# Substitutions in a minibinder against a phage virion morphogenesis protein

The target is a phage virion morphogenesis protein from Cyclobacterium marinum, possibly a single domain of it. Its site is an exposed strand edge bordered by helices and loops, where a 63-residue minibinder is placed. All structures here are models, and every binding outcome is a prediction drawn from them.

Target sequence: MADLNTEIKAYRRFLDDLPSIVADTIIDWVLDNFESQSYEGVPWPDRKEPDSSRALLIGERGGTGRRSIRVTSRSKKQVTIGTDLDYMIAHNEGARISMDITPKMRRFFWAMHFQYEVNQDGTLKVPEDKVKWKWMALKKGRITFNMPQRQFLGPSKELDMKISEAIEQRLKPIFT

Starting binder: MKTGKYKTFEEFMKANKDGDILEAEIGDVLYQRVNMPHLSITYKKDKKTGFLKSIHVDFKLKQ

In silico complex, binder last:
Amino acid sequence: MADLNTEIKAYRRFLDDLPSIVADTIIDWVLDNFESQSYEGVPWPDRKEPDSSRALLIGERGGTGRRSIRVTSRSKKQVTIGTDLDYMIAHNEGARISMDITPKMRRFFWAMHFQYEVNQDGTLKVPEDKVKWKWMALKKGRITFNMPQRQFLGPSKELDMKISEAIEQRLKPIFT
Amino acid sequence: MKTGKYKTFEEFMKANKDGDILEAEIGDVLYQRVNMPHLSITYKKDKKTGFLKSIHVDFKLKQ
């Protein structure tokens, strides 16, 4: 059993660590949702074939989107977690999106179009089901598409439990 | 679960120090607050879209 001075020092260290404990728990929970591709046990929409909403995920190839989930404000008394990337917010909630086609989006559409098959004579052809990507790449002006909800952040009983467990794990040994 | 309308976030926090889950409308923002023994978690949402803007955690433990 620890003496009083040891307990006081451990508690003060816990208070100093508390913002980091909670922030790390939330961020790890978010990353777990991305890894499992689910939220509260509900799988995200299946993605057997890329759709036009995938064009908004170009940065996600390097993990840029999930890495944008960060501590946006911190003090001894509070921590705030969020993202400043609008497309991440749209993924989290689902949305109907209308936006200008960017050069990166056009490159993605052309890449999807040029998924070749090999003819019997050895020449390459674009499959019929990939021709739509050519029309998307050539489209002028704005594009409109539905972004299905892929929730990674929000109210969650699972998160409540993880935060509580993280705190209990650190706090319980101090007060035996 | 309790809900209501408030003028400011501070007014909401004063009125709802306790309780498991609280919801509030403050101007153009929806708040959903979960009170826990050591902290409160507040989810800030755009009222019009319902889009979650941030998770805010404030600690109840004294320094």
């Amino acid at each position: 059993m620890a003496d009083l001075n040891t307990e006081i020092k451990a508690y003060r260290r816990f208070l100093d660590d508390l913002p980091s404990i909670v922030a790390d728990t939330i961020i790890d929970w978010v990353l777990d949702n991305f890894e499992s591709q689910s939220y509260e046990g509900v799988p995200w929409p299946d993605r057997k074939e890329p759709d036009s909403s995938r064009a908004l995920l170009i940065g996600e190839r390097g993990g840029t989107g999930r890495r944008s989930i960060r501590v946006t404000s911190r003090s001894k008394k509070q921590v705030t977690i969020g993202t400043d990337l609008d497309y991440m917010i749209a993924h989290n909630e689902g949305a109907r999106i209308s936006m200008d086609i960017t050069p990166k989006m056009r490159r993605f559409f052309w890449a999807m179009h040029f998924q070749y098959e090999v003819n019997q004579d050895g020449t390459l052809k674009v499959p019929e089901d990939k021709v739509k990507w050519k029309w998307m790449a050539l489209k002028k002006g704005r594009i409109t598409f539905n972004m299905p909800q892929r929730q990674f952040l929000g109210p969650s009983k699972e998160l409540d439990m993880k935060i509580s467990e993280a705190i209990e794990q650190r706090l319980k040994p101090i007060f035996t | 679960m309790k809900t209501g309308k408030y003028k400011t976030f501070e007014e909401f926090m004063k009125a709802n120090k306790d309780g498991d889950i609280l919801e509030a409308e403050i101007g153009d923002v929806l708040y959903q607050r979960v009170n826990m023994p050591h902290l409160s978690i507040t989810y800030k949402k755009d009222k019009k879209t319902g889009f979650l803007k941030s998770i805010h955690v404030d600690f109840k433990l004294k320094q």

At the start, binder Ile55, Val57 and Phe59 pair backbone to backbone with target Ile81, Val79 and Lys77. The starting design is the current lead until a candidate replaces it.

## Candidate 1

The binder takes asparagine in place of Gln32, histidine in place of Gly50 and threonine in place of Ile55. Gln32 rests on target Pro155, loop residue Gly50 grazes target Glu93, and Ile55, on the pairing strand, contacts target Ile26 and Leu153.

The candidate underperforms in silico and is set aside. No reliable pose emerges. A smaller, polar threonine may suit that hydrophobic patch poorly, but the three effects cannot be separated.

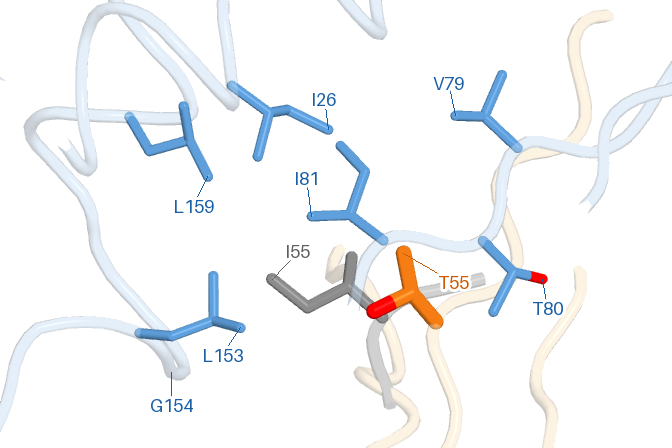
Threonine in place of binder Ile55 near target Ile26, Ile81 and Leu153, with the old side chain gray, the new one orange and target residues blue. These views use one predicted model apiece and draw its polar contacts as dashes; the text goes by what most predictions agree on, which may be fewer bonds.

## Candidate 2

This candidate has tyrosine in place of Leu61, a binder loop residue lying against Phe14 and Leu15 of a target helix.

The substitution is predicted to boost binding and enters the current lead. Tyr61 packs against target Leu15 and Leu18 and hydrogen-bonds to the backbone of Leu15 and Lys76, while binder Met36 gains target Ile163. A ring with a polar tip plausibly suits a spot where hydrophobic side chains adjoin exposed backbone.

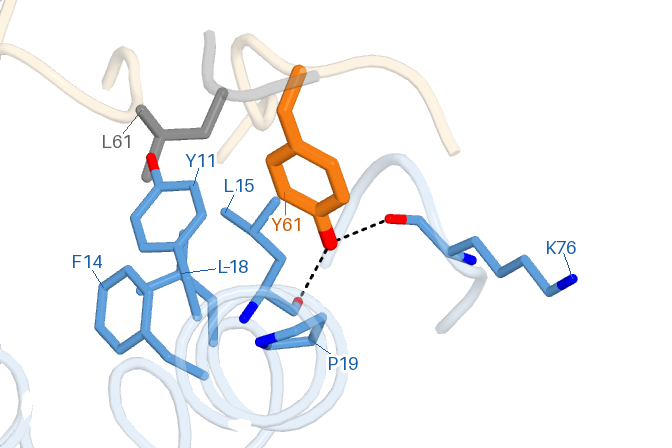
Tyrosine in place of binder Leu61, with target Phe14, Leu15, Leu18 and Lys76.

## Candidate 3

The binder carries phenylalanine in place of Ile55, whose side chain meets target Ile26 and Leu153.

This is computed to be unfavorable, so isoleucine stays. Phe55 keeps those contacts and the backbone pairing, and adds target Ile81, Gly154 and Leu159. However, binder Val57 loses its packing against target Val79, suggesting that the larger ring disturbs the neighboring strand's fit.

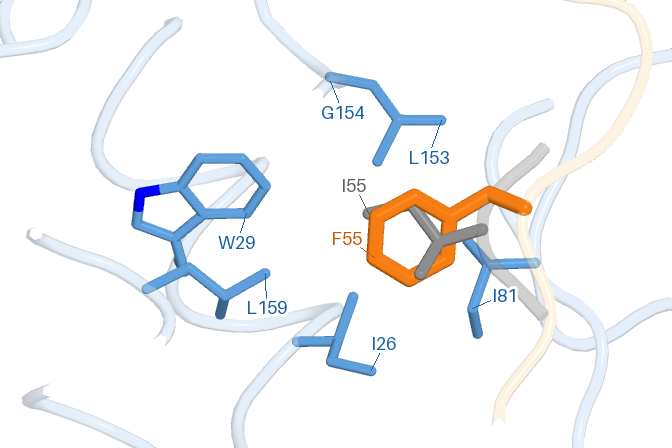
Phenylalanine in place of binder Ile55, among target Ile26, Ile81, Leu153 and Leu159.

## Candidate 4

Two binder substitutions come together: phenylalanine in place of Leu39 and glutamate in place of Leu52. Strand residue Leu39 touches target Val22, while loop residue Leu52 only skims the region around target Glu93 and Leu153.

Predicted binding is essentially unchanged, and neither is kept. Phe39 lies along target Asp160, Ile163, Ser164 and Ile167. Glu52 makes a backbone hydrogen bond to target Glu93 and touches Leu153 and Gly154, but also brings its negative charge near Glu93. Added packing and repulsion may cancel.

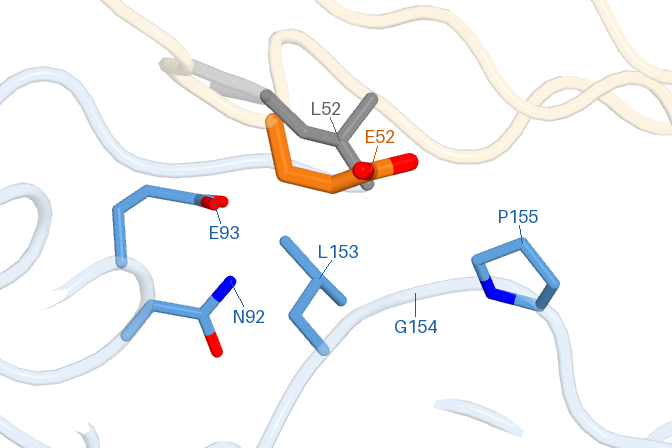
Glutamate in place of binder Leu52, beside target Glu93, Leu153 and Gly154.

## Candidate 5

The binder has methionine in place of Ile55, leucine in place of Phe59 and proline in place of Tyr61. Ile55 contacts target Ile26 and Leu153, Phe59 spans target Leu18, Pro19, Val22 and Lys77 through Val79, and Tyr61 bonds to the target backbone.

The combination is predicted to diminish binding sharply and is dropped. Met55 trades target Leu153 for Leu159, Leu59 no longer reaches target Val22, Gln78 or Val79, and Pro61 makes no lasting contact. The strand still pairs, so lost side-chain contacts are a likely cause, though no single substitution can be blamed.

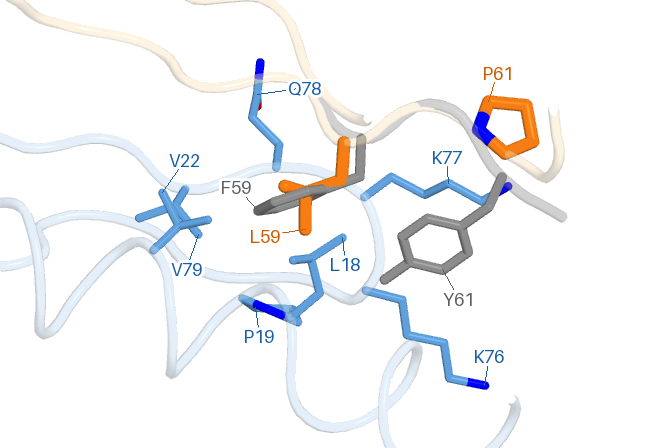
Leucine in place of binder Phe59 and proline in place of Tyr61, with target Leu18, Pro19, Val22 and Lys77.

## Candidate 6

Here the binder takes histidine in place of Glu10, isoleucine in place of Leu39 and isoleucine in place of Leu52. Helix residue Glu10 has no stable target contact, Leu39 meets target Val22, and Leu52 brushes the area around target Glu93.

The candidate outperforms in silico and becomes the current lead. His10 still has no steady partner. Ile39 packs against target Ser164 and Ile167, and Ile52 rests on target Leu153 through Pro155 with a backbone hydrogen bond to Thr83. Binder Tyr43 also gains a hydrogen bond to target Asp160. The branched side chains may seat the sheet better, but credit belongs to the set.

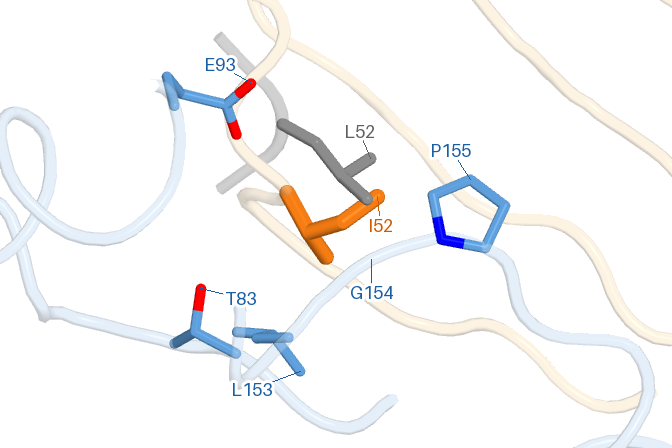
Isoleucine in place of binder Leu52, near target Thr83, Leu153, Gly154 and Pro155.

## Candidate 7

The binder substitutions are methionine in place of Lys45, lysine in place of Ile55 and isoleucine in place of Tyr61. Lys45 lies on target Pro155 and Ile55 on target Ile26. In the current lead, Tyr61 sits among target Phe14, Leu18, Ile167 and Leu171.

This set is computed to be strongly unfavorable and is discarded. The model cannot place the binder with confidence. Burying a charged lysine beside target Ile26 is a plausible cause, although the other substitutions may contribute.

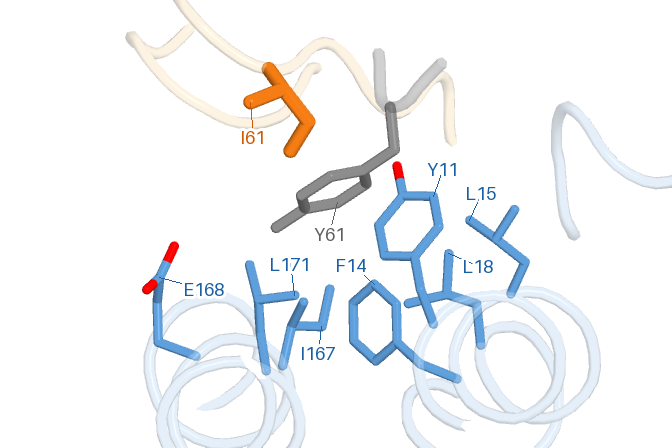
Isoleucine in place of binder Tyr61, laid onto the earlier design's pose near target Phe14, Leu18, Ile167 and Leu171.

## Candidate 8

The binder receives leucine in place of Met36, valine in place of Tyr43 and alanine in place of Phe59. Loop residue Met36 touches target Asp160. Tyr43 bonds to that aspartate and covers target Gly154, Pro155 and Leu159, while Phe59 bridges the target's helix and strand around Val22 and Val79.

The candidate underperforms by a wide margin in silico, leaving the current lead intact. It yields no dependable pose. Removing both aromatic rings probably costs too much packing, though none of the substitutions is isolated.

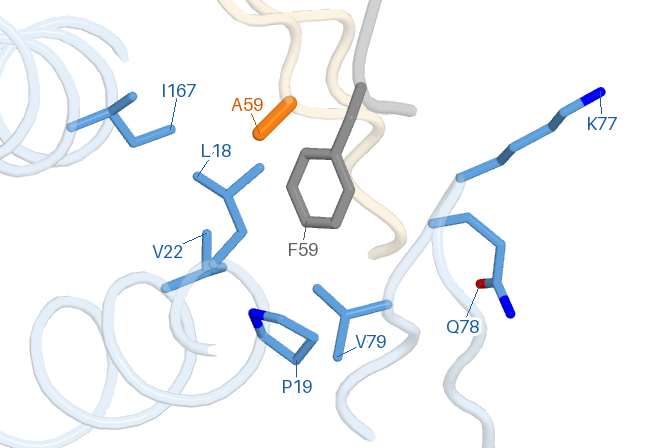
Alanine in place of binder Phe59, laid onto the earlier design's pose with target Leu18, Pro19, Val22 and Val79.

## Candidate 9

This candidate has aspartate in place of Ser54, a residue on the binder's pairing strand that lightly touches target Thr80, Ile81 and Gly82.

The substitution is predicted to diminish binding greatly, so serine remains. Asp54 packs against target Thr80, but binder Phe51 loses target Asn92 and Phe152, and binder Tyr43 loses target Leu159. Aspartate is a poor strand former and costly to shield from water, either of which could unsettle this region.

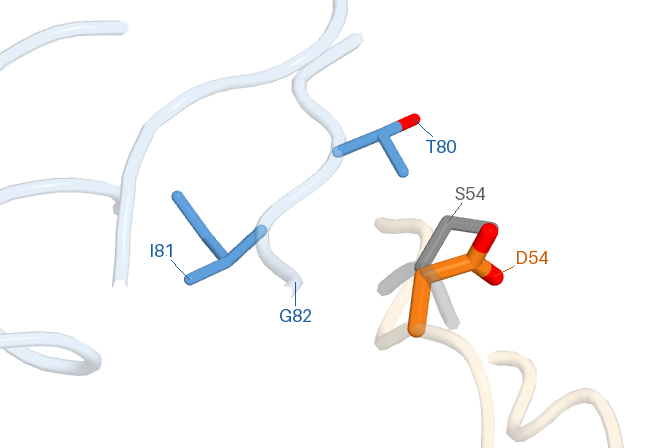
Aspartate in place of binder Ser54, opposite target Thr80, Ile81 and Gly82.

## Candidate 10

The binder has serine in place of Asn35, a loop residue with no persistent target contact.

The result is computed to be highly unfavorable, and asparagine is retained. Ser35 has no steady partner either, yet binder Tyr43, Phe51 and Ile52 lose target Leu159, Phe152 and Pro155, respectively. Local contacts do not explain this; asparagine may help shape the binder's loop.

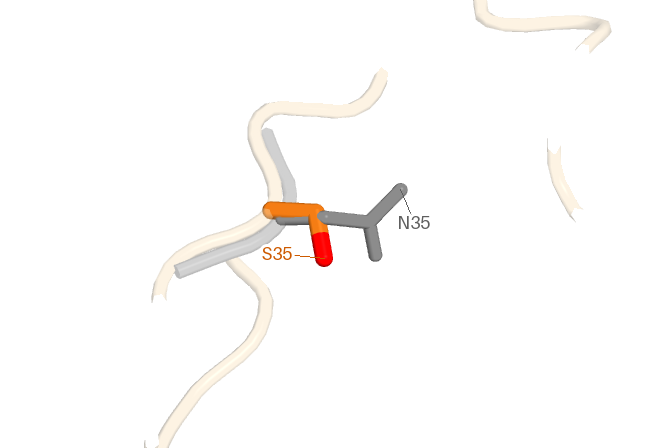
Serine in place of binder Asn35, with no target residue near enough to draw.

## Candidate 11

The binder's strands take leucine in place of Ile39, alanine in place of Ser54 and valine in place of Ile55. Ile39 contacts target Ser164 and Ile167, Ser54 grazes the target strand, and Ile55 meets target Ile26.

The trio underperforms in silico and is not carried forward. Leu39 and Ala54 make only glancing contacts, and Val55 keeps its pairing but touches target Leu153 instead of Ile26. Binder Ile41 and Tyr43 both lose target Asp160. Looser packing overall may be responsible.

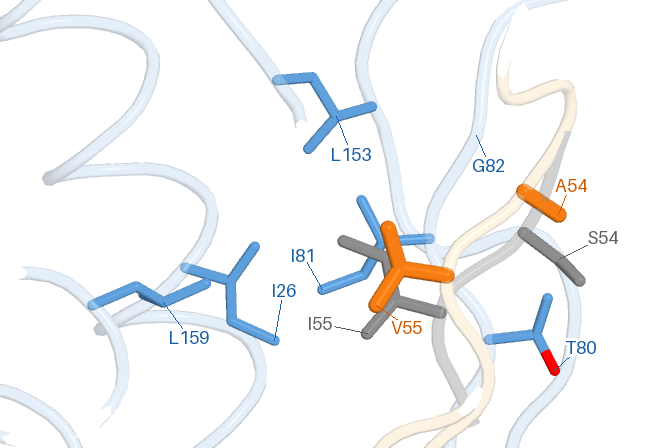
Valine in place of binder Ile55 and alanine in place of Ser54, near target Ile26, Thr80, Ile81 and Leu153.

## Candidate 12

With phenylalanine in place of Tyr61, the binder loses the hydroxyl from a ring that sits among target Phe14, Leu18, Ile167 and Leu171.

The substitution is predicted to diminish binding, so tyrosine stays. Phe61 keeps those contacts and adds target Tyr11 and Leu15, while binder Tyr43 and Phe51 lose target Leu159 and Phe152. The hydroxyl might matter, but Tyr61 shows no hydrogen bond to the target in the current lead, so the reason is uncertain.

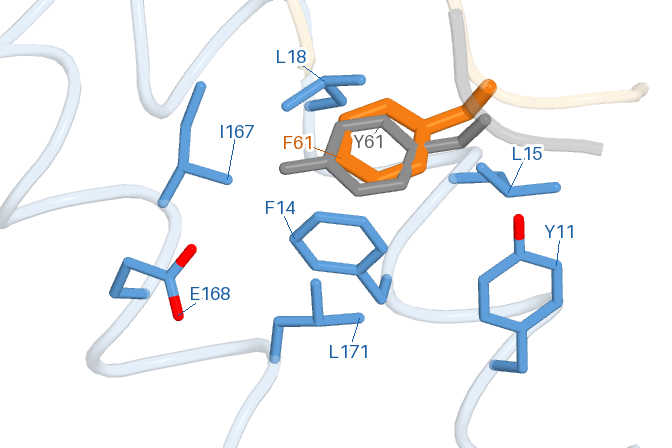
Phenylalanine in place of binder Tyr61, among target Tyr11, Phe14, Leu15, Leu18 and Leu171.

## Candidate 13

The binder carries leucine in place of Met36 and asparagine in place of Ile41. Both original residues lie against target Asp160, and strand residue Ile41 also touches target Ile163.

The pair is computed to be favorable and joins the current lead. The pose shifts: Leu36 now packs against target Phe14 and Leu171, with a backbone hydrogen bond to Tyr11, while Asn41 hydrogen-bonds to target Asp160. Binder Phe9 gains target Ser164, Ile167 and Glu168, although Tyr43 loses its bond to Asp160. Giving the acid a polar partner and the leucine hydrophobic neighbors may explain the gain. Leu36 also appears in candidate 8, so its value cannot be judged apart from its companions.

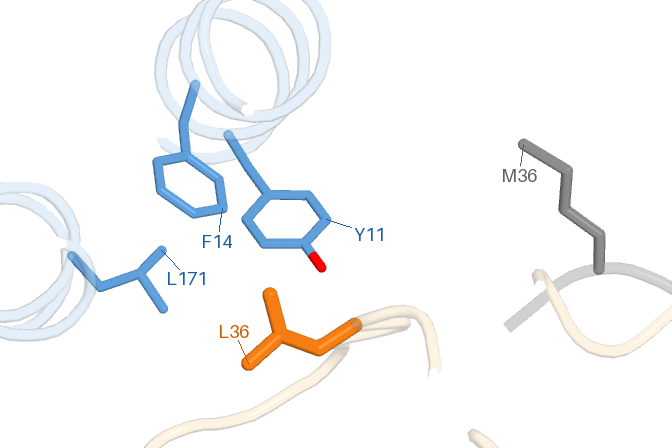
Leucine in place of binder Met36, with the old binder laid onto the new pose beside target Tyr11, Phe14 and Leu171.

## Candidate 14

The binder's helix takes histidine in place of Phe9 and proline in place of Met13. Phe9 lies along target Ser164, Ile167, Glu168 and Leu171, while Met13 just reaches target Ser164 and Ile167.

This candidate severely underperforms in silico and is set aside. The pose moves, neither new residue holds a contact, and binder His10 loses target Asp160, Met161 and Ser164. Histidine is more polar than phenylalanine and proline disrupts helices, so either could dislodge this segment.

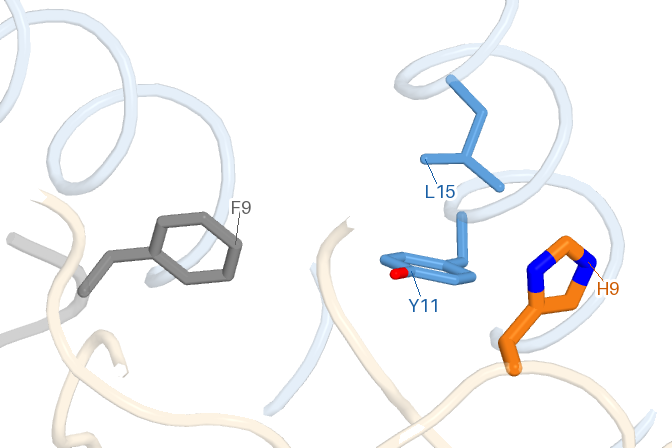
Histidine in place of binder Phe9, with the old binder laid onto the new pose and target Tyr11 and Leu15 drawn.

## Candidate 15

This candidate has threonine in place of Phe51, a binder loop residue resting on target Ile89, Glu93 and Ala95.

A steep loss of binding is predicted, and phenylalanine is kept. Thr51 still touches target Ile89 and Glu93 but misses Ala95. The pose changes, and binder Phe9 loses target Ser164, Ile167 and Glu168. The large ring probably anchors this end of the interface and helps set the binder's orientation.

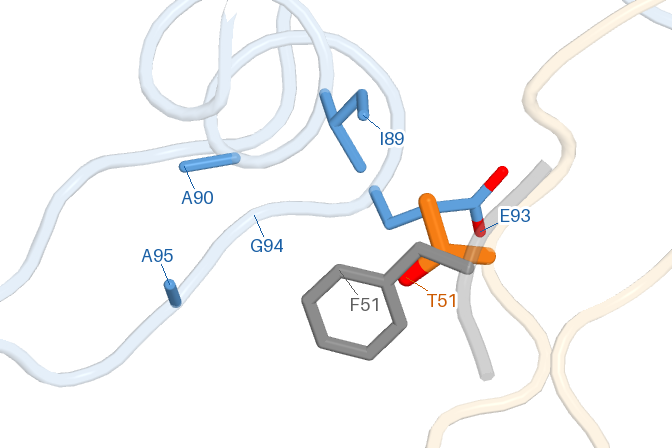
Threonine in place of binder Phe51, near target Ile89, Glu93 and Ala95.

## Candidate 16

The binder receives alanine in place of Leu30, lysine in place of Leu36 and leucine in place of Tyr61. Strand residue Leu30 grazes target Phe175, and Leu36 engages target Tyr11, Phe14 and Leu171. Tyr61 now only skims target Leu15, Leu18 and Lys76.

The combination is computed to be very unfavorable and is dropped. Ala30 and Leu61 have no stable contacts, Lys36 merely brushes target Tyr11, and binder Phe9 leaves target Ser164, Ile167 and Glu168. A charge at the hydrophobic spot held by Leu36 is a reasonable suspect, though it is not tested alone.

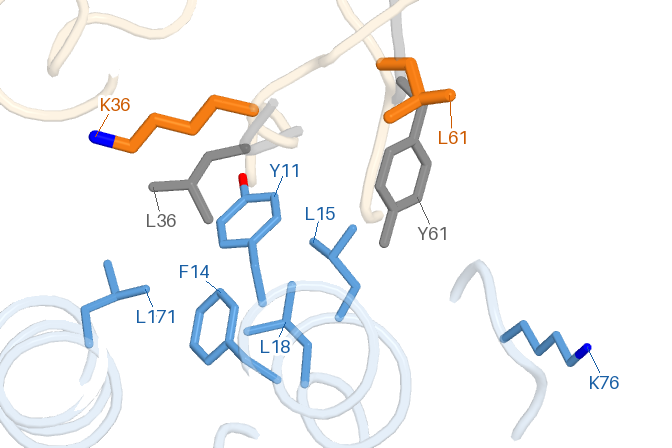
Lysine in place of binder Leu36 and leucine in place of Tyr61, with target Tyr11, Phe14, Leu18 and Leu171.

## The resulting design

Candidate 13 is the best overall, far outperforming the start in silico with a confidently modeled interface. It carries His10, Leu36, Ile39, Asn41, Ile52 and Tyr61.

Final binder: MKTGKYKTFHEFMKANKDGDILEAEIGDVLYQRVNLPHISNTYKKDKKTGFIKSIHVDFKYKQ

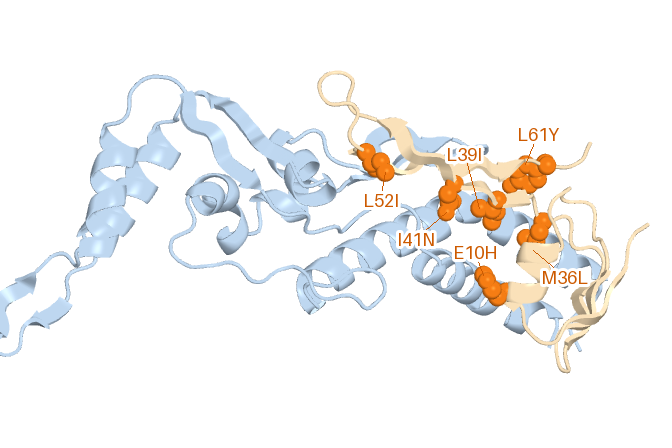
The whole final complex, with the target pale blue, the binder pale orange and side chains that differ from the start as orange spheres.

## What this target wants

The predictions favor a binder strand paired with target Lys77, Val79 and Ile81, presenting hydrophobic side chains. Binder position 55 suits isoleucine against target Ile26 and Leu153, Val57 covers target Val22 and Val79, and Phe59 reaches across to target Leu18 and Pro19.

Around that strand, the models favor a large ring at binder position 51, over target Ile89 and Ala95. With support only from combined substitutions, they also favor Phe9 against target Ile167 and Leu171, Leu36 against target Phe14 and Leu171, and a polar Asn41 facing target Asp160. At the rim, binder Arg33, Lys48 and Lys53 form modeled salt bridges with target Glu7, Asp86 and Asp84, though these go untested.

The predictions argue against aspartate at binder position 54, extra bulk at 55 and, less directly, charges on hydrophobic patches or proline in the helix. They also favor keeping binder Asn35 and Tyr61, whose contacts only partly explain their value: touching more of the target does not reliably improve predicted binding.